The target is the protein component of ribonuclease P from Acidobacteriota, part of the enzyme that trims precursor tRNAs.

Target sequence: MRPDPRLRKRSEFQLVYNRGMRVPGRFVVLFGLAHTGGACRLGITVSRKVGTAVVRNRARRRIRELFRRQPATSLFAGDVVVNARRACAGVRWSELEQDFTQCLARLVTKAARDASQSGC

The binder is a 93-residue minibinder with this starting sequence: MSAIDRFYESVENAKSDEEVVEALRQLSDEDRAELREDYDFPPHEPDEDDFARARKNLAEMRAEGGFDADDLLDFLLMGGGFSPANVEELLAE

Computed backbone of the complex, before any changes:
């Protein structure tokens, strides 16, 4: 059973958005900020443009489930914020899963690249 | 249709930064307060470094292509915590 650490404070969300790396997808945009000690934490942002409260809550649940299913080897120590695009509202699970997974892989790659030493 | 719904329609259809600025200008103070609730963060107080970082990030995102007014609004308001007035300042240049 994996802990469910979440971003809770406004300042944590703002720091990730302002200082993190951005990876845009078709249905989501991921922001990531590495270097927190401990587990990867998740924040989710969904505005009224995505739909009604029911639609927005479903988007949050699906994104949270996708994050929960990620193996630890596909995460990084840090904070991830997932922003739902308008198209997230009607997307099929398989398409959302593919988009999220590809974006997360790209985000991890960007974090690893930025951590590389000089001497290339 | 509420003022916020009209605002989101205007942004979806915007073809320039000026059209996004105009959509923001149409909002009353009450509507702007409601918009902030949509973005789930109170505006922070950006300084010159915050604006410089935002402009750098925007330039990178525009160079990638496929960056629309929705992406602009979401990045600045939702993530950055910029108020609508701050967004107007960024985009008026």
């Amino acid at each position: 059973m994996r802990p469910d650490p979440r971003l809770r404070k406004r300042s944590e969300f703002q720091l990730v958005y302002n200082r993190g790396m951005r990876v845009p997808g078709r249905f989501v945009v991921l922001f990531g900020l590495a270097h927190t000690g401990g587990a990867c934490r998740l924040g989710i942002t969904v505005s009224r443009k995505v739909g009604t409260a029911v639609v927005r809550n479903r988007a949050r649940r699906r994104i949270r489930e996708l994050f929960r299913r990620q193996p630890a080897t596909s995460l990084f120590a840090g904070d991830v914020v997932v922003n739902a695009r308008r198209a997230c509202a009607g997307v099929r699970w398989s398409e959302l899963e593919q988009d999220f997974t590809q974006c997360l892989a790209r985000l991890v790659t960007k974090a690893a690249r930025d951590a590389s030493q000089s001497g290339c | 249709m509420s003022a916020i719904d009209r605002f989101y329609e205007s942004v979806e259809n915007a073809k320039s930064d000026e059209e996004v600025v105009e959509a923001l200008r149409q909002l009353s103070d009450e509507d702007r307060a409601e918009l902030r609730e949509d973005y789930d963060f109170p505006p922070h107080e950006p300084d010159e470094d915050d604006f410089a970082r935002a402009r750098k990030n925007l330039a990178e995102m525009r160079a990638e292509g496929g960056f629309d007014a929705d992406d602009l609004l979401d990045f600045l308001l939702m993530g950055g915590g910029f108020s609508p007035a701050n967004v107007e300042e960024l985009l008026a240049e």

The target's site is rich in positive charge. It includes Arg10, Phe13, Gln14, Tyr17, Asn18, Arg48, Lys49 and Arg86 in helices, Arg22, Pro24, Thr45 and Asn83 in strands, and Val46, Ser47 and Arg85 in loops. All structures and binding changes here are a computational model's predictions, not observations. Every mutation is in the binder, and each variant is made from, and compared with, the best design so far.

What is the binding outcome of Tyr8Glu, Phe41Asn and Gly80Gln together? Tyr8, in helix 1, lies against target Arg48 and Lys49 and has a backbone hydrogen bond with Arg86. Loop residue Phe41 grazes target Arg10 and Gln14, and Gly80, in helix 5, grazes target Tyr17 and Asn18.

Prediction: A large reduction, with no reliable placement on the target. Losing aromatic surface or crowding the glycine's position could each contribute.

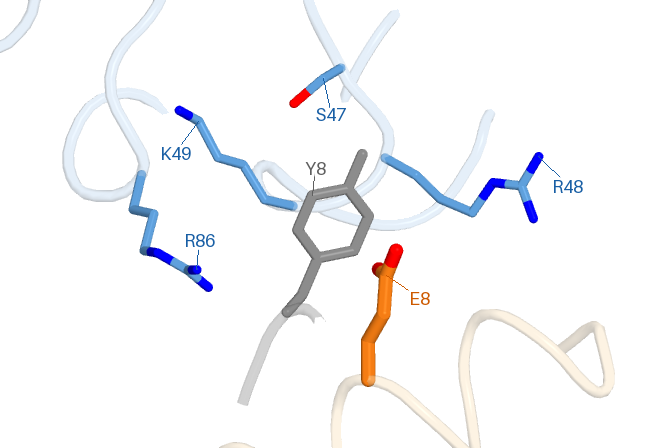
Tyr8Glu, overlaid on the earlier pose near target Arg48, Lys49 and Arg86, with the old side chain gray, the new one orange and target residues blue. Only one of the repeated predictions is pictured each time, with dashes for its possible hydrogen bonds; the description keeps to bonds found in a majority of the models.

Is the Asp74Phe variant predicted to bind better or worse? Asp74, in helix 5, forms a salt bridge with target Lys49.

Prediction: Much worse, and no convincing complex emerges. A neutral ring probably cannot replace the carboxylate beside lysine.

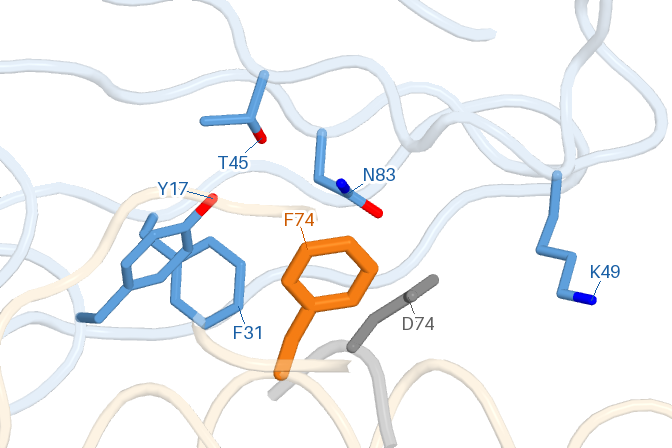
Asp74Phe with target Tyr17, Phe31, Thr45, Lys49 and Asn83.

Does Phe67Ile improve recognition of the target? Loop residue Phe67 only brushes target Arg22.

Prediction: No, recognition worsens sharply, leaving the pose uncertain. So light a contact hardly explains this; the ring may also support the binder's loop.

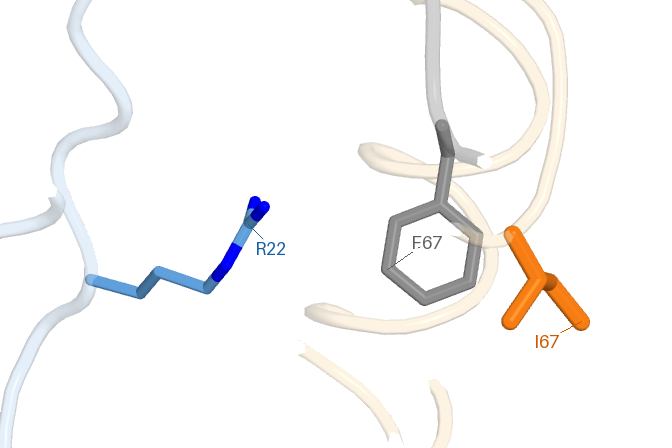
Phe67Ile with target Arg22.

What is the binding outcome of Gly79Tyr? Gly79, in helix 5, just reaches target Gln14, Tyr17 and Asn18.

Prediction: A large reduction, without a dependable pose. There may be no room for a side chain where this helix approaches the target.

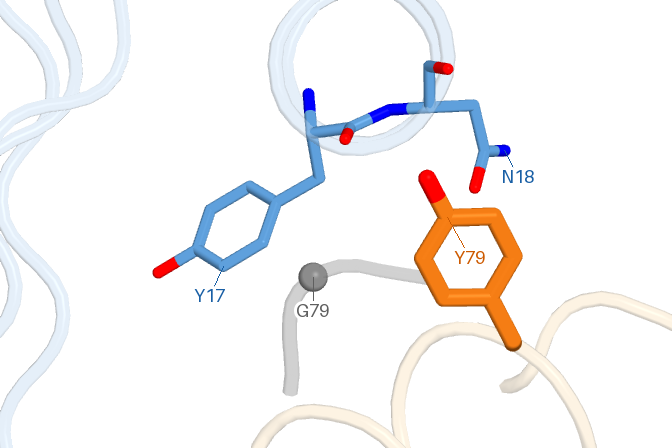
Gly79Tyr, overlaid on the earlier pose near target Tyr17 and Asn18.

Is a variant with Glu12Thr, Arg53Phe and Glu64Gln expected to bind better or worse? Glu12, in helix 1, pairs with target Arg86. In helix 4, Arg53 rests against target Asn18 and the like-charged Arg19, while Glu64 skims target Arg22 and Pro24.

Prediction: Much worse, with no trustworthy pose. Removing acids near arginines may outweigh any relief of repulsion, but the mutations cannot be judged separately.

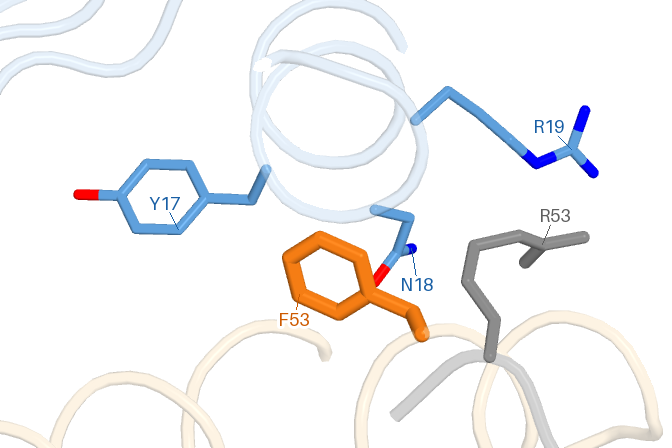
Arg53Phe, overlaid on the earlier pose near target Tyr17, Asn18 and Arg19.

Do His44Glu and Met78Gln together improve recognition? Loop residue His44 has no lasting target contact, and Met78, in helix 5, sits against target Tyr17 and Thr45.

Prediction: Yes, recognition improves, and both mutations carry forward. Glu44 forms a salt bridge with target Arg10, while Gln78 keeps methionine's partners. Binder Pro42 and Asn57 gain hydrogen bonds with target Arg10 and Asn18, respectively. The new charge pair plausibly helps, though Gln78 may contribute too.

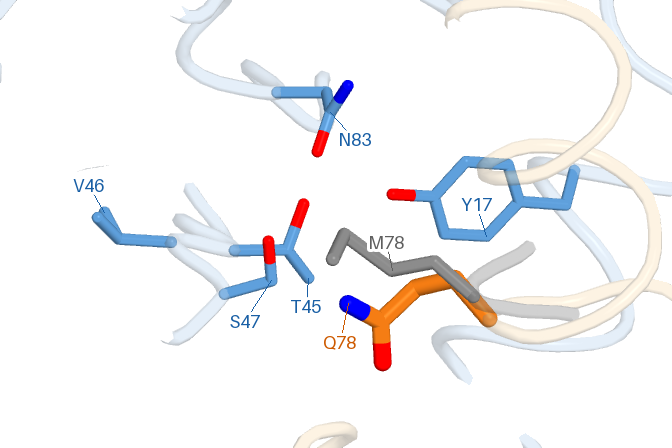
Met78Gln with target Tyr17, Thr45, Val46, Ser47 and Asn83.

What is the binding outcome of Pro42Arg, Glu44Asp and Gly66Gln, all in loops? Pro42 has a backbone hydrogen bond with target Arg10, Glu44 pairs with that same arginine, and Gly66 grazes target Pro24 and Arg85.

Prediction: A reduction. Arg42 only skims target Arg10 and Gln14, Asp44 and Gln66 find no steady partners, and binder Phe41 leaves target Arg10 and Phe13. A shorter acid and an added positive charge may both loosen the hold on Arg10.

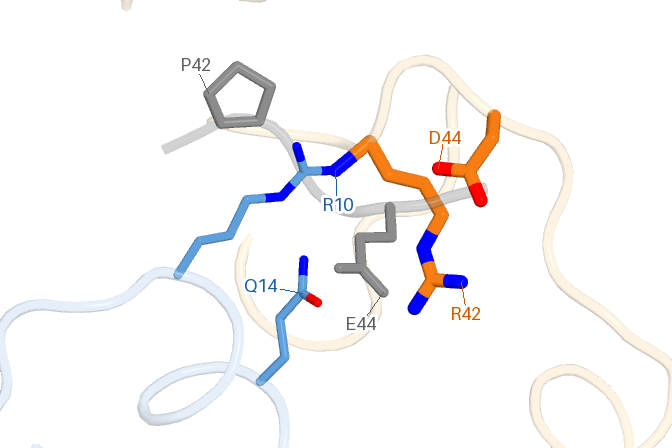
Pro42Arg and Glu44Asp near target Arg10 and Gln14, with the old binder overlaid on the new pose.

Is a variant with Pro43Trp and Asn57Leu predicted to bind better or worse? Loop residue Pro43 brushes target Arg10. Asn57, in helix 4, hydrogen-bonds to target Arg22 and the backbone of Asn18.

Prediction: Much worse, and the binder cannot be placed reliably. Leucine's side chain cannot make those hydrogen bonds, and tryptophan may disturb the loop.

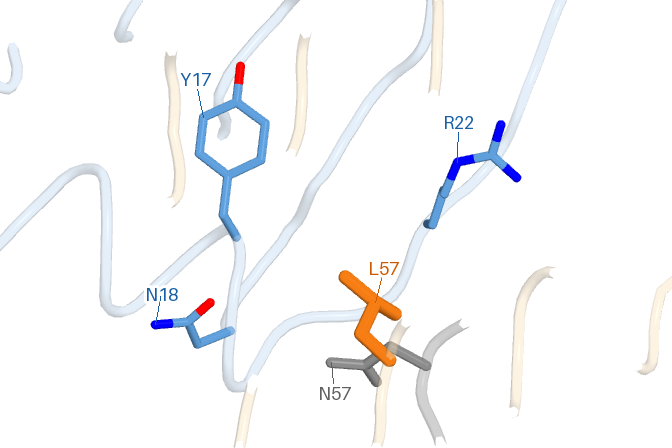
Asn57Leu with target Tyr17, Asn18 and Arg22.

Does Asp38Asn improve recognition? Asp38, in helix 3, lies against target Arg48 and forms a salt bridge with it.

Prediction: Yes, recognition improves, and Asn38 is kept. It stays against target Arg48, and their backbones now hydrogen-bond, although the salt bridges from binder positions 34 and 38 disappear. The neutral amide may allow a closer backbone fit that matters more than charge pairing.

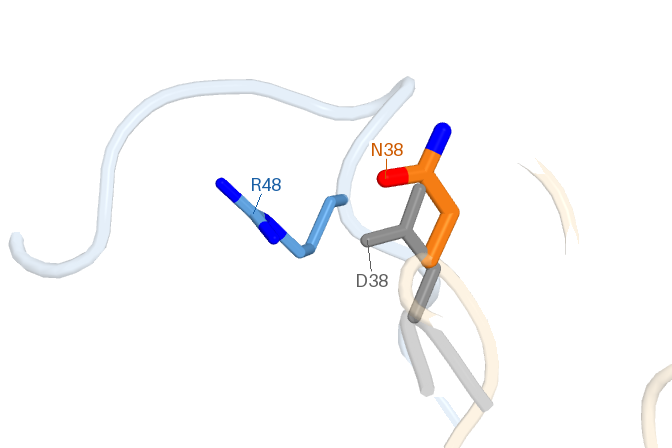
Asp38Asn with target Arg48.

What is the binding outcome of Leu77Phe? Leu77, in helix 5, makes no persistent contact with the target.

Prediction: A large reduction, with no credible pose. Interface contacts do not explain it; the larger ring may upset the binder's own packing.

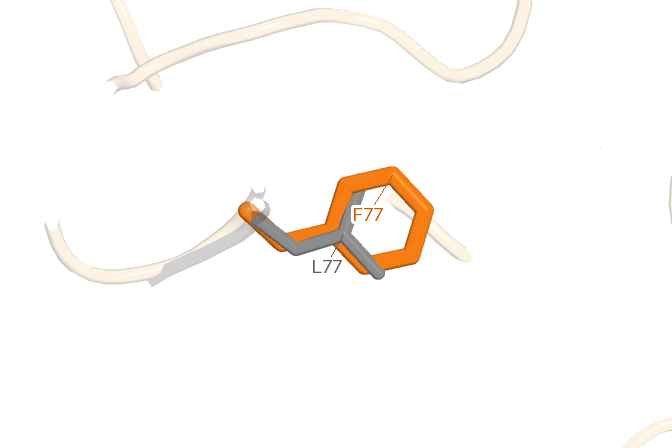
Leu77Phe, with no target residue near enough to draw.

Is the Phe75Tyr variant expected to bind better or worse? Phe75, in helix 5, nestles against target Tyr17 and Phe31.

Prediction: Better, making this the best design so far. Tyr75 gives up target Phe31 but keeps Tyr17 and hydrogen-bonds to Asn18. Its hydroxyl probably suits a spot where aromatic and polar groups meet.

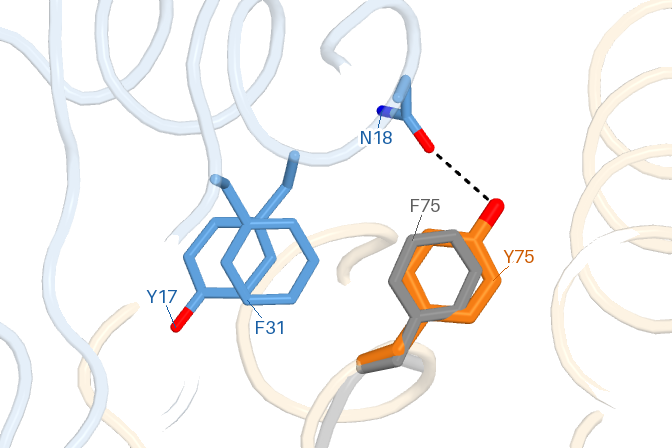
Phe75Tyr with target Tyr17, Asn18 and Phe31.

Does Asn38Asp improve recognition? Asn38 rests against target Arg48, with a hydrogen bond between their backbones.

Prediction: No, recognition worsens greatly. The salt bridge returns, the backbone bond goes, and binder Arg36 comes near the like-charged target Arg10. This reversal supports the inference that backbone fit outweighs charge here.

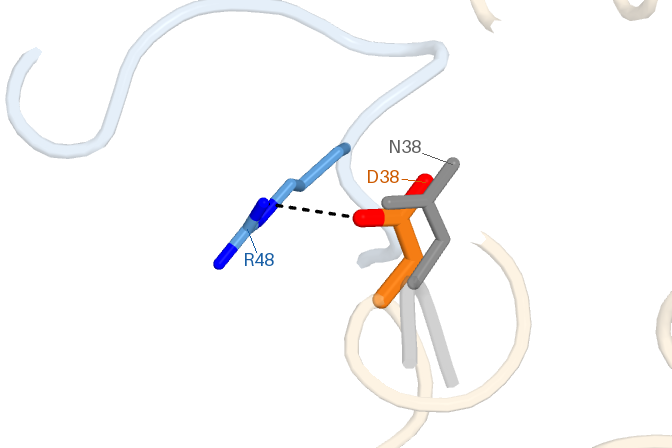
Asn38Asp with target Arg48.

What is the binding outcome of Glu12Gln, Arg36Ala and Glu37Gly? Glu12 forms a salt bridge with target Arg86. In helix 3, Arg36 has no steady target partner and Glu37 grazes target Arg48.

Prediction: An improvement, and all three carry forward. Gln12 and Ala36 make no lasting contact, and Gly37 still just grazes the arginine. Nearby, binder Asp40 now lies against target Thr45, hydrogen-bonds to the Val46 backbone and pairs with Arg60. The end of helix 3 may let the following loop settle better, though no single mutation can be credited.

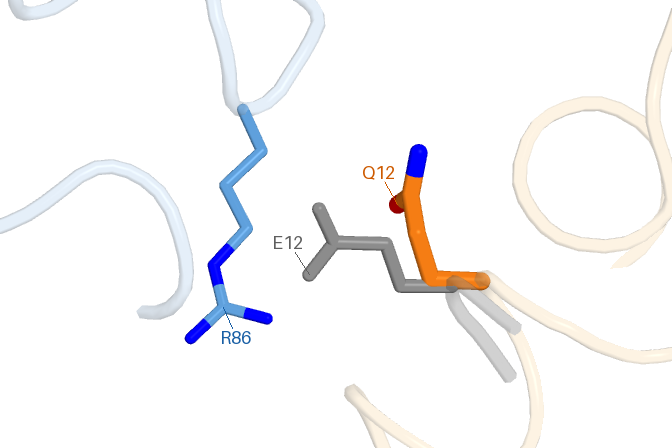
Glu12Gln with target Arg86.

Is a variant with Phe41Met and Glu44Asp predicted to bind better or worse? Phe41 lies against target Arg10 and Phe13. Glu44 pairs with target Arg10 and hydrogen-bonds to Gln14.

Prediction: Much worse. Met41 keeps the ring's partners, but Asp44 only brushes target Gln14, and binder Glu60 and Glu64 lose their salt bridges to target Arg22. Aspartate again seems too short, although methionine may share the blame.

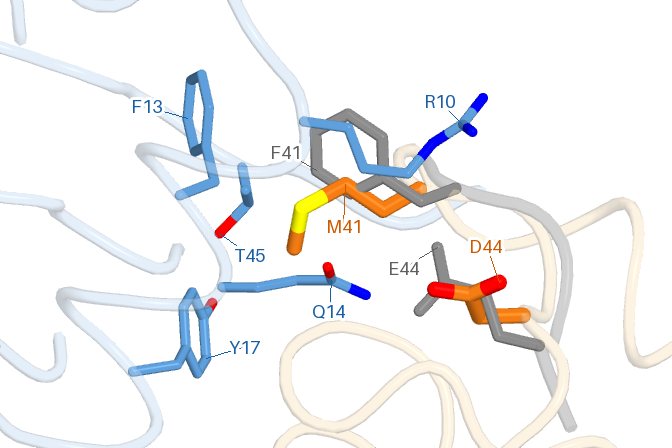
Phe41Met and Glu44Asp with target Arg10, Phe13, Gln14, Tyr17 and Thr45.

Does Glu44Gln alone improve recognition? It replaces the loop glutamate that engages target Arg10 and Gln14.

Prediction: No, recognition worsens greatly. Gln44 still touches target Arg10, but the salt bridge and the hydrogen bond to Gln14 are gone. Since glutamine is about as long as glutamate, the negative charge appears to matter.

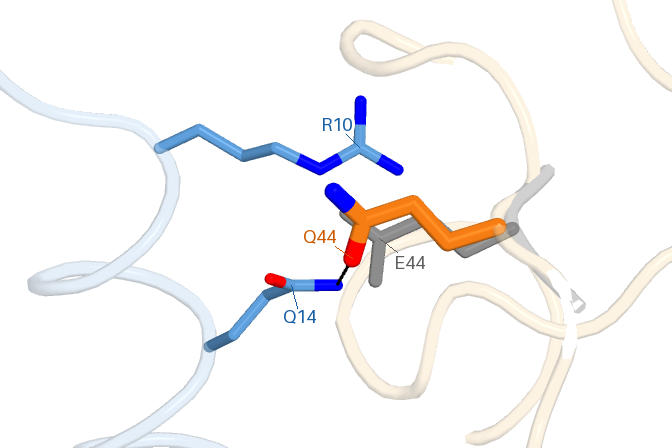
Glu44Gln with target Arg10 and Gln14.

What is the binding outcome of Glu64Asp? Glu64, in helix 4, forms a salt bridge with target Arg22.

Prediction: A reduction. Asp64 has no steady partner, and binder Glu60 also loses target Arg22. The charge is unchanged, so shorter reach is the likely cause.

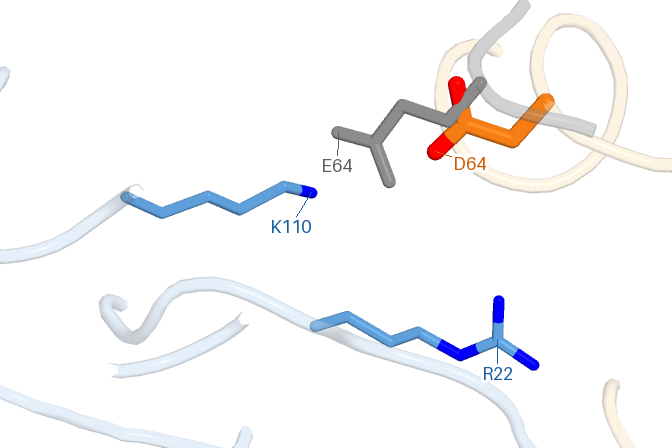
Glu64Asp with target Arg22 and Lys110.

Is the Gly79Ala variant expected to bind better or worse? Gly79 still sits at the edge of contact with target Gln14, Tyr17 and Asn18.

Prediction: Much worse. Ala79 presses against target Tyr17, while binder Asp40, Pro42 and Glu44 lose contacts with target Thr45, Arg10 and Gln14, respectively. Together with the tyrosine variant, this suggests that even a methyl group crowds the fit.

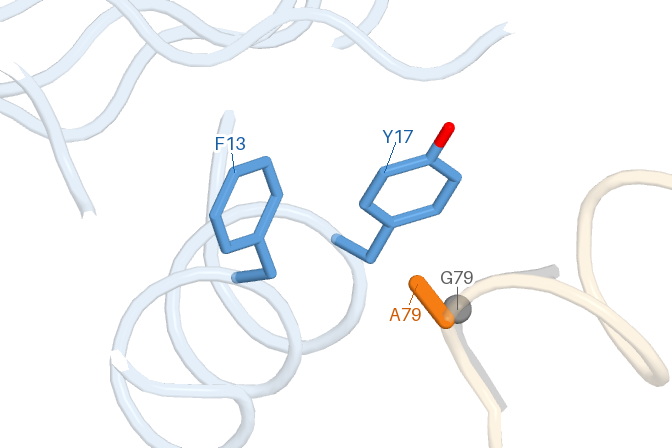
Gly79Ala with target Phe13 and Tyr17.

Do Asn38Pro, Phe67Trp and Gly81Lys improve recognition? Asn38 has its backbone bond to target Arg48, Phe67 rests on target Arg22 and Pro24, and loop residue Gly81 skims target Gln14.

Prediction: No, recognition worsens greatly. Trp67 additionally reaches target Val29 and Phe31, and Lys81 still only skims Gln14. Pro38 loses target Arg48, and binder Tyr39 and Asp40 lose contacts along target residues 45 to 47. Proline, which lacks a backbone NH and constrains the chain, is a plausible but unproven cause.

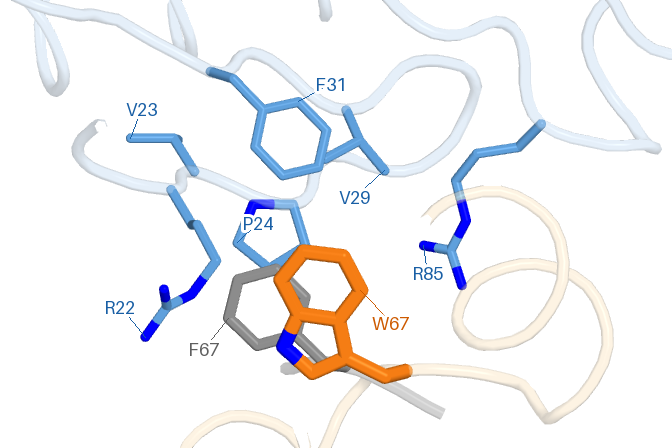
Phe67Trp with target Arg22, Val23, Pro24, Val29, Phe31 and Arg85.

What is the binding outcome of Tyr8Phe with Asp70Ser? Tyr8 leans on target Lys49, and Asp70, in helix 5, forms a salt bridge with that lysine.

Prediction: A reduction. Phe8 touches target Arg48 and Lys49, and Ser70 hydrogen-bonds to the lysine. Helix 1 gains contacts with target Arg48, but Asn38 loses its backbone bond there and Asp40 loses its bond to target Val46. Either the lost charge or this rearrangement could be responsible.

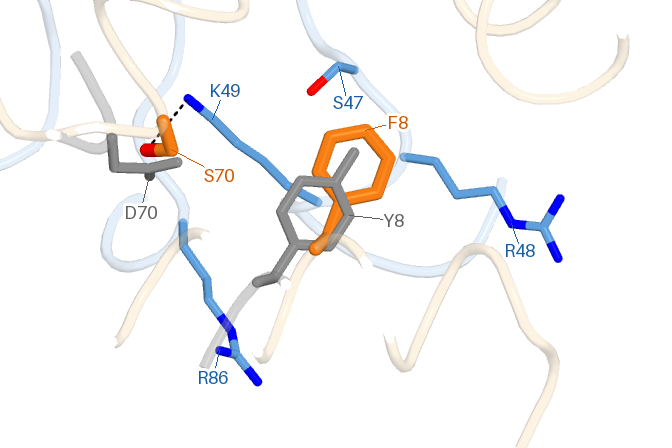
Tyr8Phe and Asp70Ser with target Ser47, Arg48, Lys49 and Arg86.

The best design overall carries Glu12Gln, Arg36Ala, Glu37Gly, Asp38Asn, His44Glu, Phe75Tyr and Met78Gln. It is predicted to bind far better than the starting design, with a confidently modelled interface.

Final sequence: MSAIDRFYESVQNAKSDEEVVEALRQLSDEDRAELAGNYDFPPEEPDEDDFARARKNLAEMRAEGGFDADDLLDYLLQGGGFSPANVEELLAE

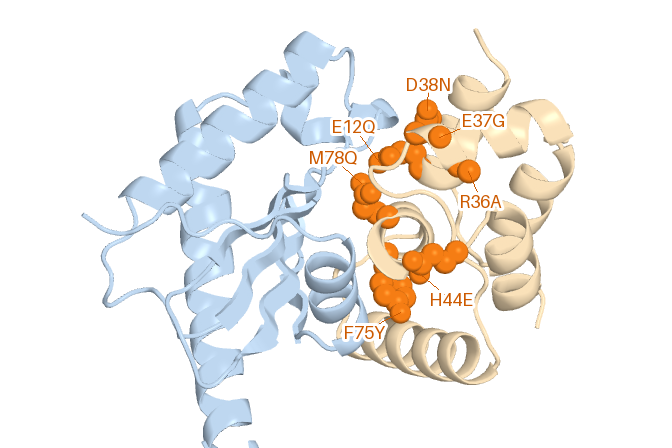
The final complex, with the target pale blue, the binder pale orange and side chains that differ from the start as orange spheres.

The predictions favor well-placed acids against this positive surface: glutamate at binder position 44 for target Arg10, glutamate at 64 for target Arg22, and aspartate at 74 for target Lys49. Binder Asp40, Glu60, Asp70 and Asp71 also form salt bridges in the final model, with target Arg60, Arg22, Lys49 and Arg85, respectively. Charge pairing is not always preferred, however. Neutral Asn38 is favored beside target Arg48, apparently as part of a close fit of binder residues 38 to 40 along target residues 45 to 48.

Around target Tyr17 and Asn18, the predictions favor tyrosine at binder position 75 and glycine at 79, with glutamine accommodated at 78. Phenylalanine is the safest choice at 67, against target Arg22 and Pro24, and leucine at 77, away from the interface. Binder Tyr8, Phe41, Pro42 and Asn57 also carry contacts, but were changed only in combinations, so their individual importance is less certain.

The predictions argue against shortening the glutamates at 44 and 64, neutralizing 44 or 74, restoring aspartate at 38, and adding bulk at 77 or 79. They also suggest that a new contact is worth little if it displaces the loop that holds target Arg10 and runs along Thr45 to Ser47.